User: The target is UPF0102 protein ENV98_00765, from Bacteria candidate phyla.

Target sequence: MDPRNLGRLGERVAEKFLKKKGYQILSRNFKRKWGELDLVGKKKGKIIFFEVKTSLEKEGFSPENKINRKKKSQLCKISRLYLSENKFPTETPSQIDIIAITISPNHRIRIRHYQNALEDNYY

Starting nanobody, numbered sequentially: EVQLVESGGGLVQPGGSLRLSCVGSGRTSDFLYMGWYRQAPGQEPEFLARILDPDFTEYADSVKGRFTISRDLAKSTVYLQMDYLKPEDTAVYYCNANLLFSPEDAWGQGTQVTVSS

Modelled complex:
């Protein structure tokens, strides 16, 4: 599968999963030249920024493979931009989560949700 | 509980067509992909097609151009239109669904398709 199509599939699957988990989806593909938010949701008054990682089983996401410092900084910056542009109060609780989606050779789909995965509470 | 029930199998001559249906019941809002597999006696199960929605469909190379999968999301039903059937298509056909919150897929009981003169 084309990497772009794999990413789009993963985002579609993540959205279905999150809606069933009780998240209200606020935004999809919030982009700037320097960064991107895959999905933005809300649950219990908290804004959650979801990074969606989709892979084939042999290339699956591993929690041991940390998101690098530059990507973490980008996610924090664009998350703050999102809150500001949408006029959320300064003290709005928020966090960054990872949704890892793995597609196996036998076409099964596994979804793993890593809450507050970047431990990024600076903002 | 989730259940899948197939229908539409039967005996057909080579070159003919059949349309299989699979109706889901129970927690069908948890369904992700729905799809079809088949198994001939003494063979491994073979993936045929799966669909999330019209934008995301997949086919095995062995059936591309002859089989068409479609889905009615409101009725939790998936269909397999099978055209230009060959004796090699003879098998038990199984409906399958991925579930959002379970590592195991749901499976139907299967429907026999026999292609013979």
């Amino acid at each position: 599968m084309d990497p772009r199509n794999l990413g789009r599939l993963g985002e579609r699957v993540a959205e279905k999963f999150l809606k069933k988990k009780g998240y209200q989806i606020l935004s999809r593909n919030f982009k700037r030249k320097w960064g991107e938010l895959d999905l933005v949701g809300k649950k219990k008054g908290k804004i959650i920024f979801f990074e969606v990682k989709t892979s084939l089983e042999k290339e699956g996401f591993s929690p041991e493979n940390k998101i690098n410092r530059k990507k973490k900084s980008q996610l924090c910056k664009i998350s703050r931009l999102y809150l500001s542009e949408n006029k959320f109060p300064t003290e709005t609780p928020s966090q960054i989560d990872i949704i890892a989606i793995t597609i196996s050779p036998n076409h099964r789909i596994r979804i793993r949700h890593y809450q507050n995965a970047l431990e990024d509470n600076y903002y | 509980e989730v259940q899948l029930v197939e229908s539409g199998g039967g005996l057909v001559q080579p070159g003919g067509s059949l349309r299989l249906s699979c109706v889901g019941s129970g927690r069908t809002s948890d369904f992700l992909y729905m799809g079809w597999y088949r198994q001939a006696p003494g063979q491994e199960p073979e993936f045929l097609a799966r669909i999330l929605d019209p934008d995301f469909t997949e086919y095995a190379d062995s059936v591309k151009g002859r089989f068409t999968i479609s889905r009615d999301l409101a009725k939790s039903t998936v269909y397999l239109q099978m055209d230009y059937l060959k004796p090699e298509d003879t098998a038990v056909y199984y409906c399958n669904a991925n579930l959002l919150f379970s590592p195991e897929d749901a499976w139907g009981q299967g429907t026999q398709v026999t292609v013979s003169s």

Reply: Every structure and outcome here is inferred from computational predictions rather than measured.

User: What does F31I do in the binder's CDR1?

Reply: It ranks worse than the starting sequence, which remains the template. F31 only grazes the target's K16, so its contacts don't explain why the isoleucine design has no reliable pose.

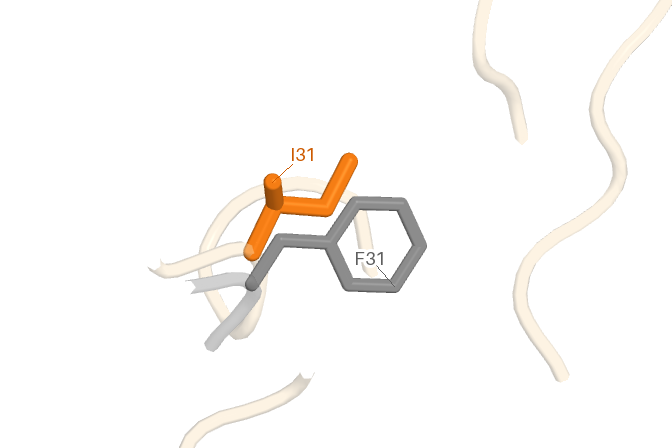
F31I, with the old side chain gray and the new one orange; target residues, blue in close-ups, are too distant to appear. The close-ups each come from a single predicted structure, whose polar contacts are dashed; only those that persist from model to model count as bonds in the text.

User: And L52G, in CDR2?

Reply: This design is predicted to bind far worse. L52 rests against the target's R12, and glycine may remove needed support, though the new pose is too uncertain to tell.

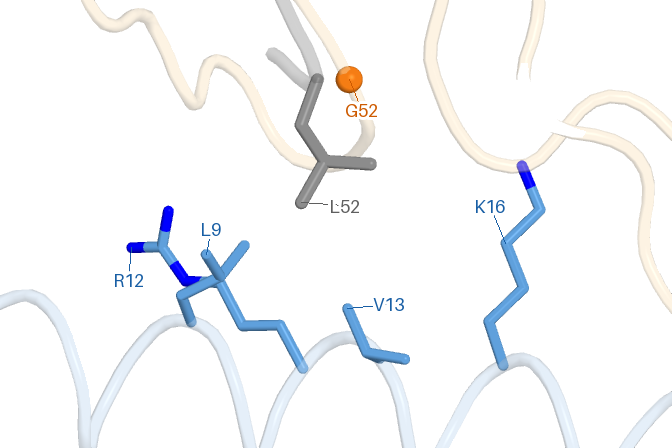
L52G with target residues L9, R12, V13 and K16.

User: What about F56Y in the same loop?

Reply: It ranks worse. F56 lies against the target's helix at R8, L9 and R12. An added hydroxyl may suit that spot poorly, but the design cannot be placed with confidence.

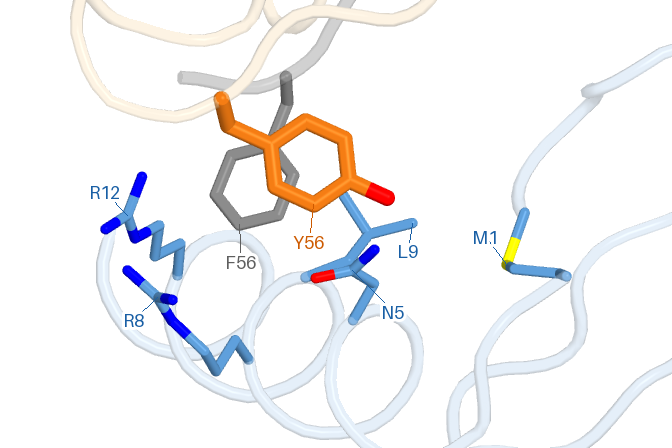
F56Y with target residues M1, N5, R8, L9 and R12.

User: And next door, D55E?

Reply: This swap is predicted to boost binding, and it enters the template. D55 forms a salt bridge with the target's R12, whereas E55 pairs with both R8 and R12. The extra methylene probably lets the same negative charge reach both arginines.

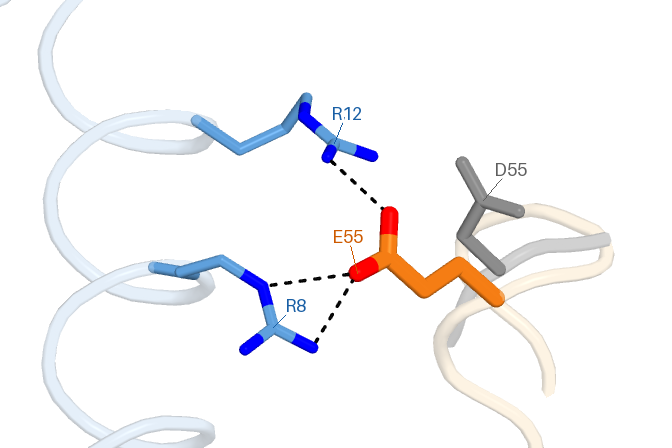
D55E with target residues R8 and R12.

User: How does E58I, also in CDR2, fare?

Reply: It ranks far worse and is set aside. E58 only brushes the target's M1 and H107, and the new design has no dependable pose, leaving the drop unexplained.

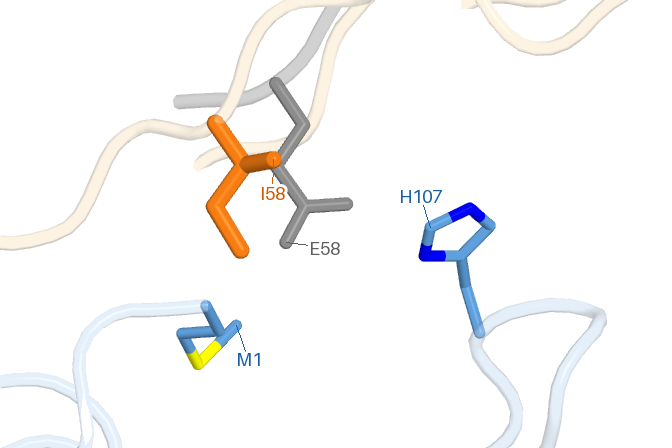
E58I with target residues M1 and H107.

User: What does N98Q do in CDR3?

Reply: The design is predicted to bind better and becomes the template. N98 skims the target's H107, R108 and I109, while Q98 hydrogen-bonds to the H107 backbone. The longer amide's reach seems to outweigh a lost contact between binder L32 and target V13.

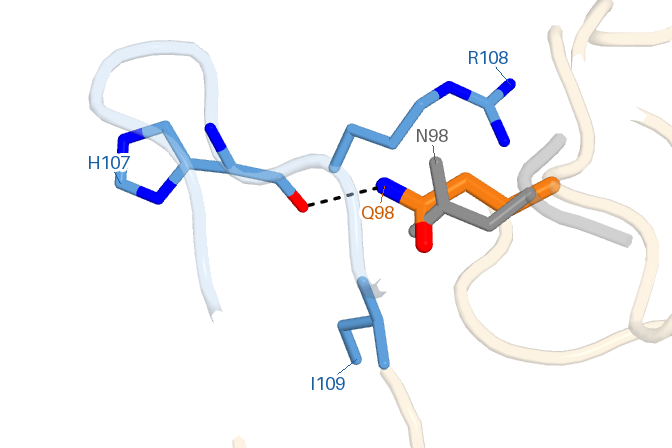
N98Q with target residues H107, R108 and I109.

User: What about Y33L in CDR1 together with E58I?

Reply: The pair ranks better, and both join the template. Y33 contacts the target's L9 and I109, whereas L33 sits along its strand at R108 and I109. E58, by now hydrogen-bonded to target H107, gives way to an isoleucine lying against that residue.

Binder L32, F47 and L52 gain contacts with target V13, H107 and L9, respectively, while losses include the salt bridge from binder E55 to target R8. Improved nonpolar packing may be responsible, but neither swap can take sole credit. Since E58I alone ranks far worse on an earlier template, its surroundings appear to matter.

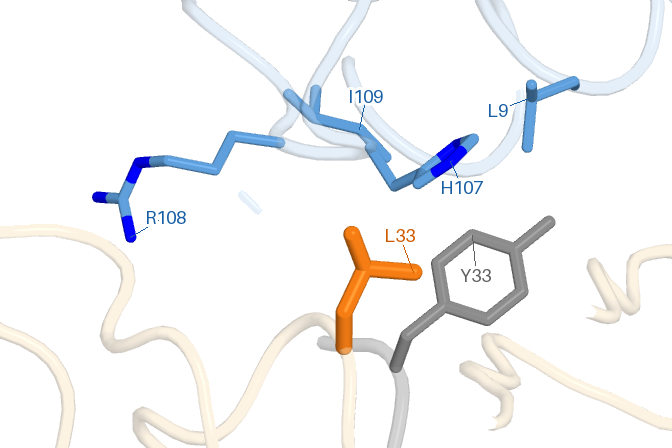
Y33L with target residues L9, H107, R108 and I109.

User: And R50L, in CDR2?

Reply: It is predicted to diminish binding. R50 leans on the target's H107 and hydrogen-bonds to its backbone, though it also sits near the like-charged R108. Leucine removes that charge and keeps the packing, but loses the bond. Binder Q98 regains its own bond to that backbone, while L33 and F56 lose touch with target R108 and I103.

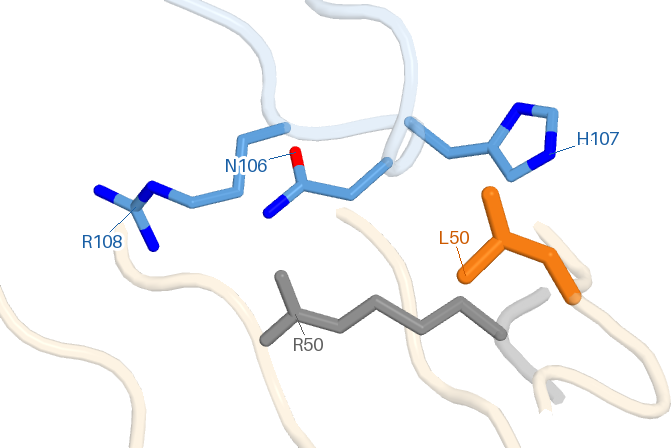
R50L with target residues N106, H107 and R108.

User: What does L52G do on this template?

Reply: It ranks about the same, so L52 stays. The leucine now rests on the target's L9, which glycine hardly reaches. Binder E55 loses its bridge to target R12, but P54 settles against target R8 and L9, and F56 against target L6. Those new contacts may compensate here, unlike in the starting sequence.

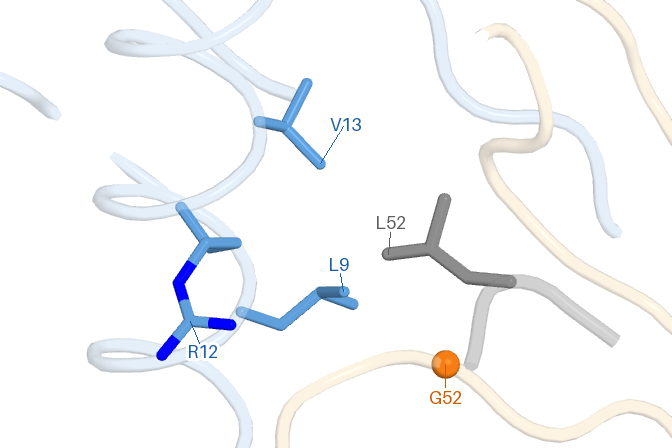
L52G with target residues L9, R12 and V13.

User: How about F56T?

Reply: The design is predicted to bind far worse. F56 now spans the target's M1, L9 and I103. Threonine keeps only L9 and adds a hydrogen bond to target R12. Despite new polar contacts here and elsewhere, a small side chain seems a poor substitute on this hydrophobic patch.

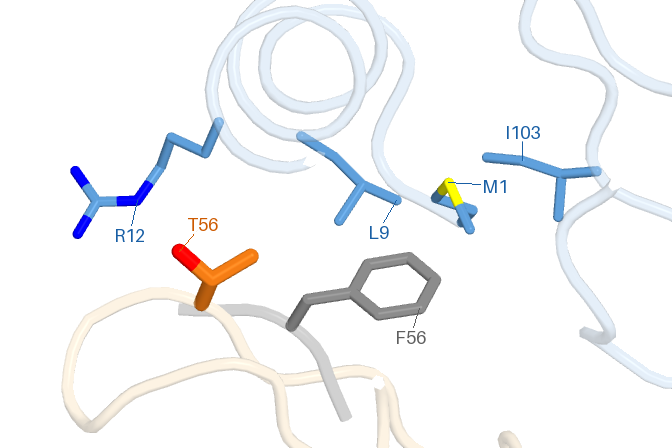
F56T with target residues M1, L9, R12 and I103.

User: And R50Q?

Reply: It ranks worse. Glutamine preserves both the packing and the backbone hydrogen bond at target H107, so that bond cannot alone explain the preference for arginine. As with R50L, binder L33 and F56 lose target R108 and I103, suggesting that arginine helps seat the wider interface.

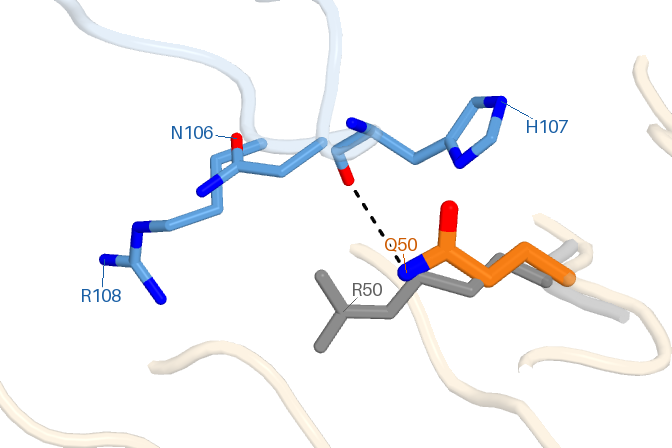
R50Q with target residues N106, H107 and R108.

User: What if F31I and R50L are combined?

Reply: Together they rank far worse. In this template the F31 backbone hydrogen-bonds to the target's K16, while I31 makes no lasting contact. L50 loses arginine's bond to target H107 and scarcely meets that residue. Loosening at both the helix and the strand may add up, though each swap's share is unclear.

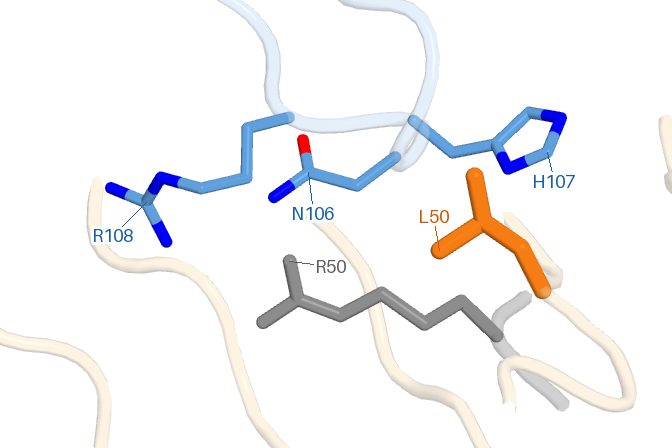
R50L with target residues N106, H107 and R108.

User: What about S29N in CDR1 with F101Y in CDR3?

Reply: These swaps are predicted to diminish binding sharply. N29 keeps serine's backbone hydrogen bond to target K16 but loses the bond to K20. Y101 covers the target's F17, K20 and K21 as phenylalanine does, and adds hydrogen bonding to the backbone there. The lost bond or the cost of burying a hydroxyl could be responsible, but the pair doesn't separate them.

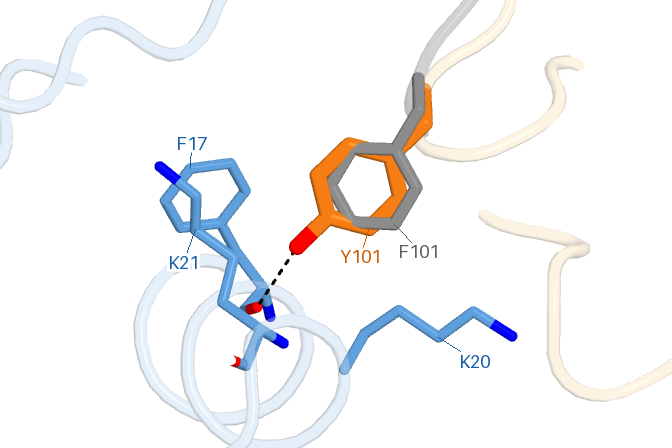
F101Y with target residues F17, K20 and K21.

User: How does F56V do?

Reply: It ranks far worse. Valine touches the target's R8 and L9, giving up phenylalanine's contacts with M1 and I103. Binder S29 and L33 also lose their links to target K16 and R108, as with F56T. Being nonpolar is apparently not enough without the ring's size and shape.

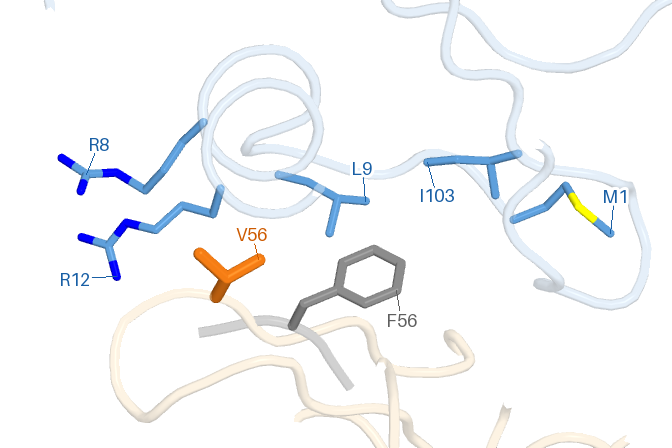
F56V with target residues M1, R8, L9, R12 and I103.

User: And F56K with L100H in CDR3?

Reply: This design is predicted to bind far worse. F56 covers the target's M1, L9 and I103, and L100 nestles against its K16, F17 and K20. No trustworthy pose emerges after the swaps. Both put polar groups at nonpolar contacts, and lysine adds positive charge near target arginines, so either could contribute.

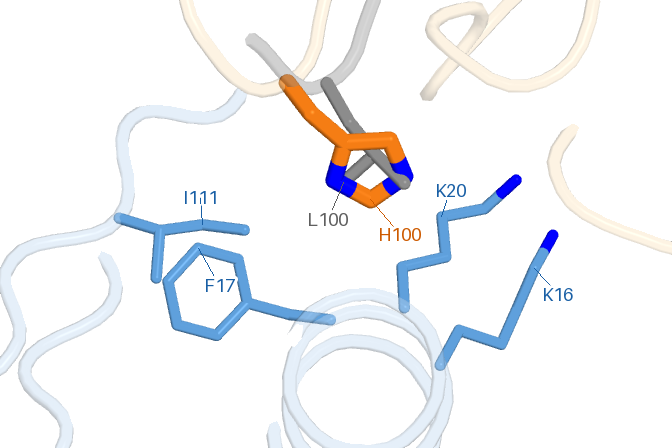
L100H with target residues K16, F17, K20 and I111.

User: What does I58S do?

Reply: It ranks worse. I58 presses against the target's H107, while serine has no stable contact, probably because it is too short to reach.

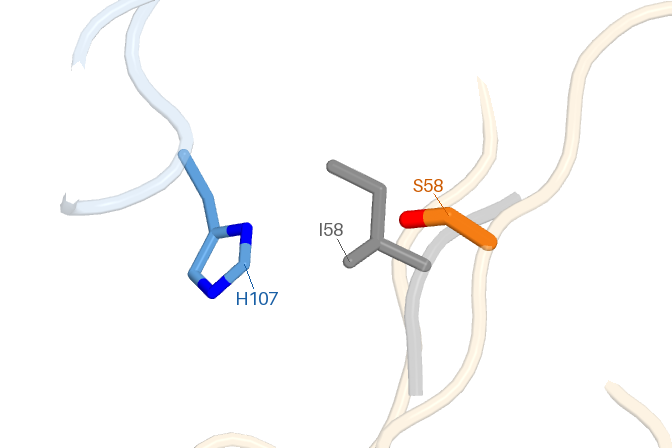
I58S with target residue H107.

User: And L52Y?

Reply: Predicted binding is essentially unchanged, and the template keeps leucine. Tyrosine extends the contact from target L9 to V13 and I109, and binder E55 regains its bridge to target R8. However, binder L32 and L100 lose target V13 and K16, respectively, so gains and losses may cancel.

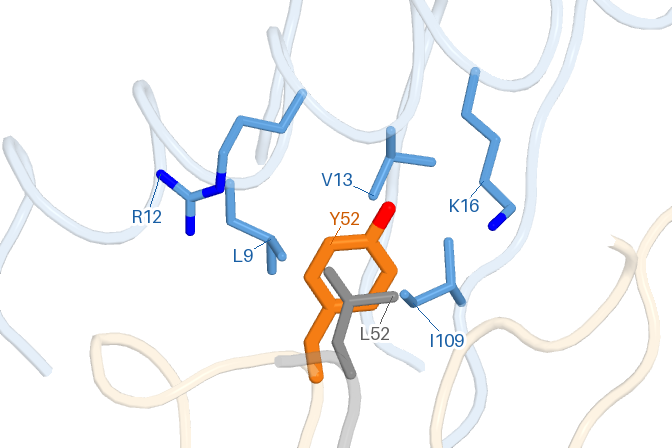
L52Y with target residues L9, R12, V13, K16 and I109.

User: What about I58L?

Reply: It ranks about level with the template, which keeps I58. Both side chains lie against the target's H107, suggesting that nonpolar bulk matters more here than branching.

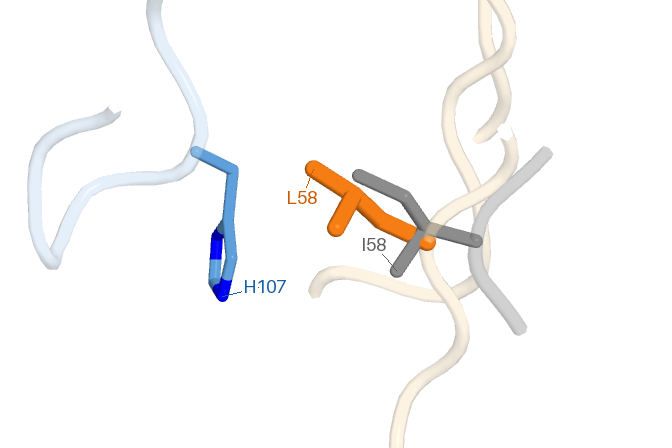
I58L with target residue H107.

User: Which design is best overall?

Reply: The template carrying Y33L, D55E, E58I and N98Q ranks far better than the start, and its interface is predicted with confidence.

Its sequence is: EVQLVESGGGLVQPGGSLRLSCVGSGRTSDFLLMGWYRQAPGQEPEFLARILDPEFTIYADSVKGRFTISRDLAKSTVYLQMDYLKPEDTAVYYCNAQLLFSPEDAWGQGTQVTVSS

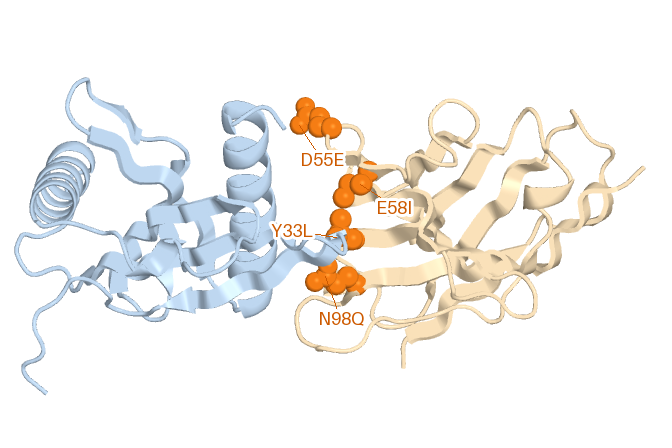
The final complex, with the target pale blue, the binder pale orange and the side chains from Y33L, D55E, E58I and N98Q as orange spheres.

User: What does this target want from a binder?

Reply: The predictions favor nonpolar packing flanked by acidic side chains. Binder D30 pairs with target K20, D53 and E55 with target R12, and D105 with target R108. At binder position 55, the longer glutamate is preferred.

For packing, they favor phenylalanine at binder position 56, over the target's M1, L9 and I103. Binder L100 and F101 cover the target helix around F17 and K20, though neither is varied alone. Along the target strand from H107 to I109, the favored binder has arginine at 50, glutamine at 98, and leucine at 33 together with isoleucine or leucine at 58. Binder position 52 tolerates glycine or tyrosine in this setting, although glycine fares badly at the start.

The predictions argue against shrinking F56, replacing R50 with leucine or glutamine, and putting serine at 58. They also disfavor F31I and F56Y in the starting binder, and the pairs F31I with R50L, S29N with F101Y, and F56K with L100H. An extra hydrogen bond does not guarantee a better rank, and a swap's effect can change as the template changes.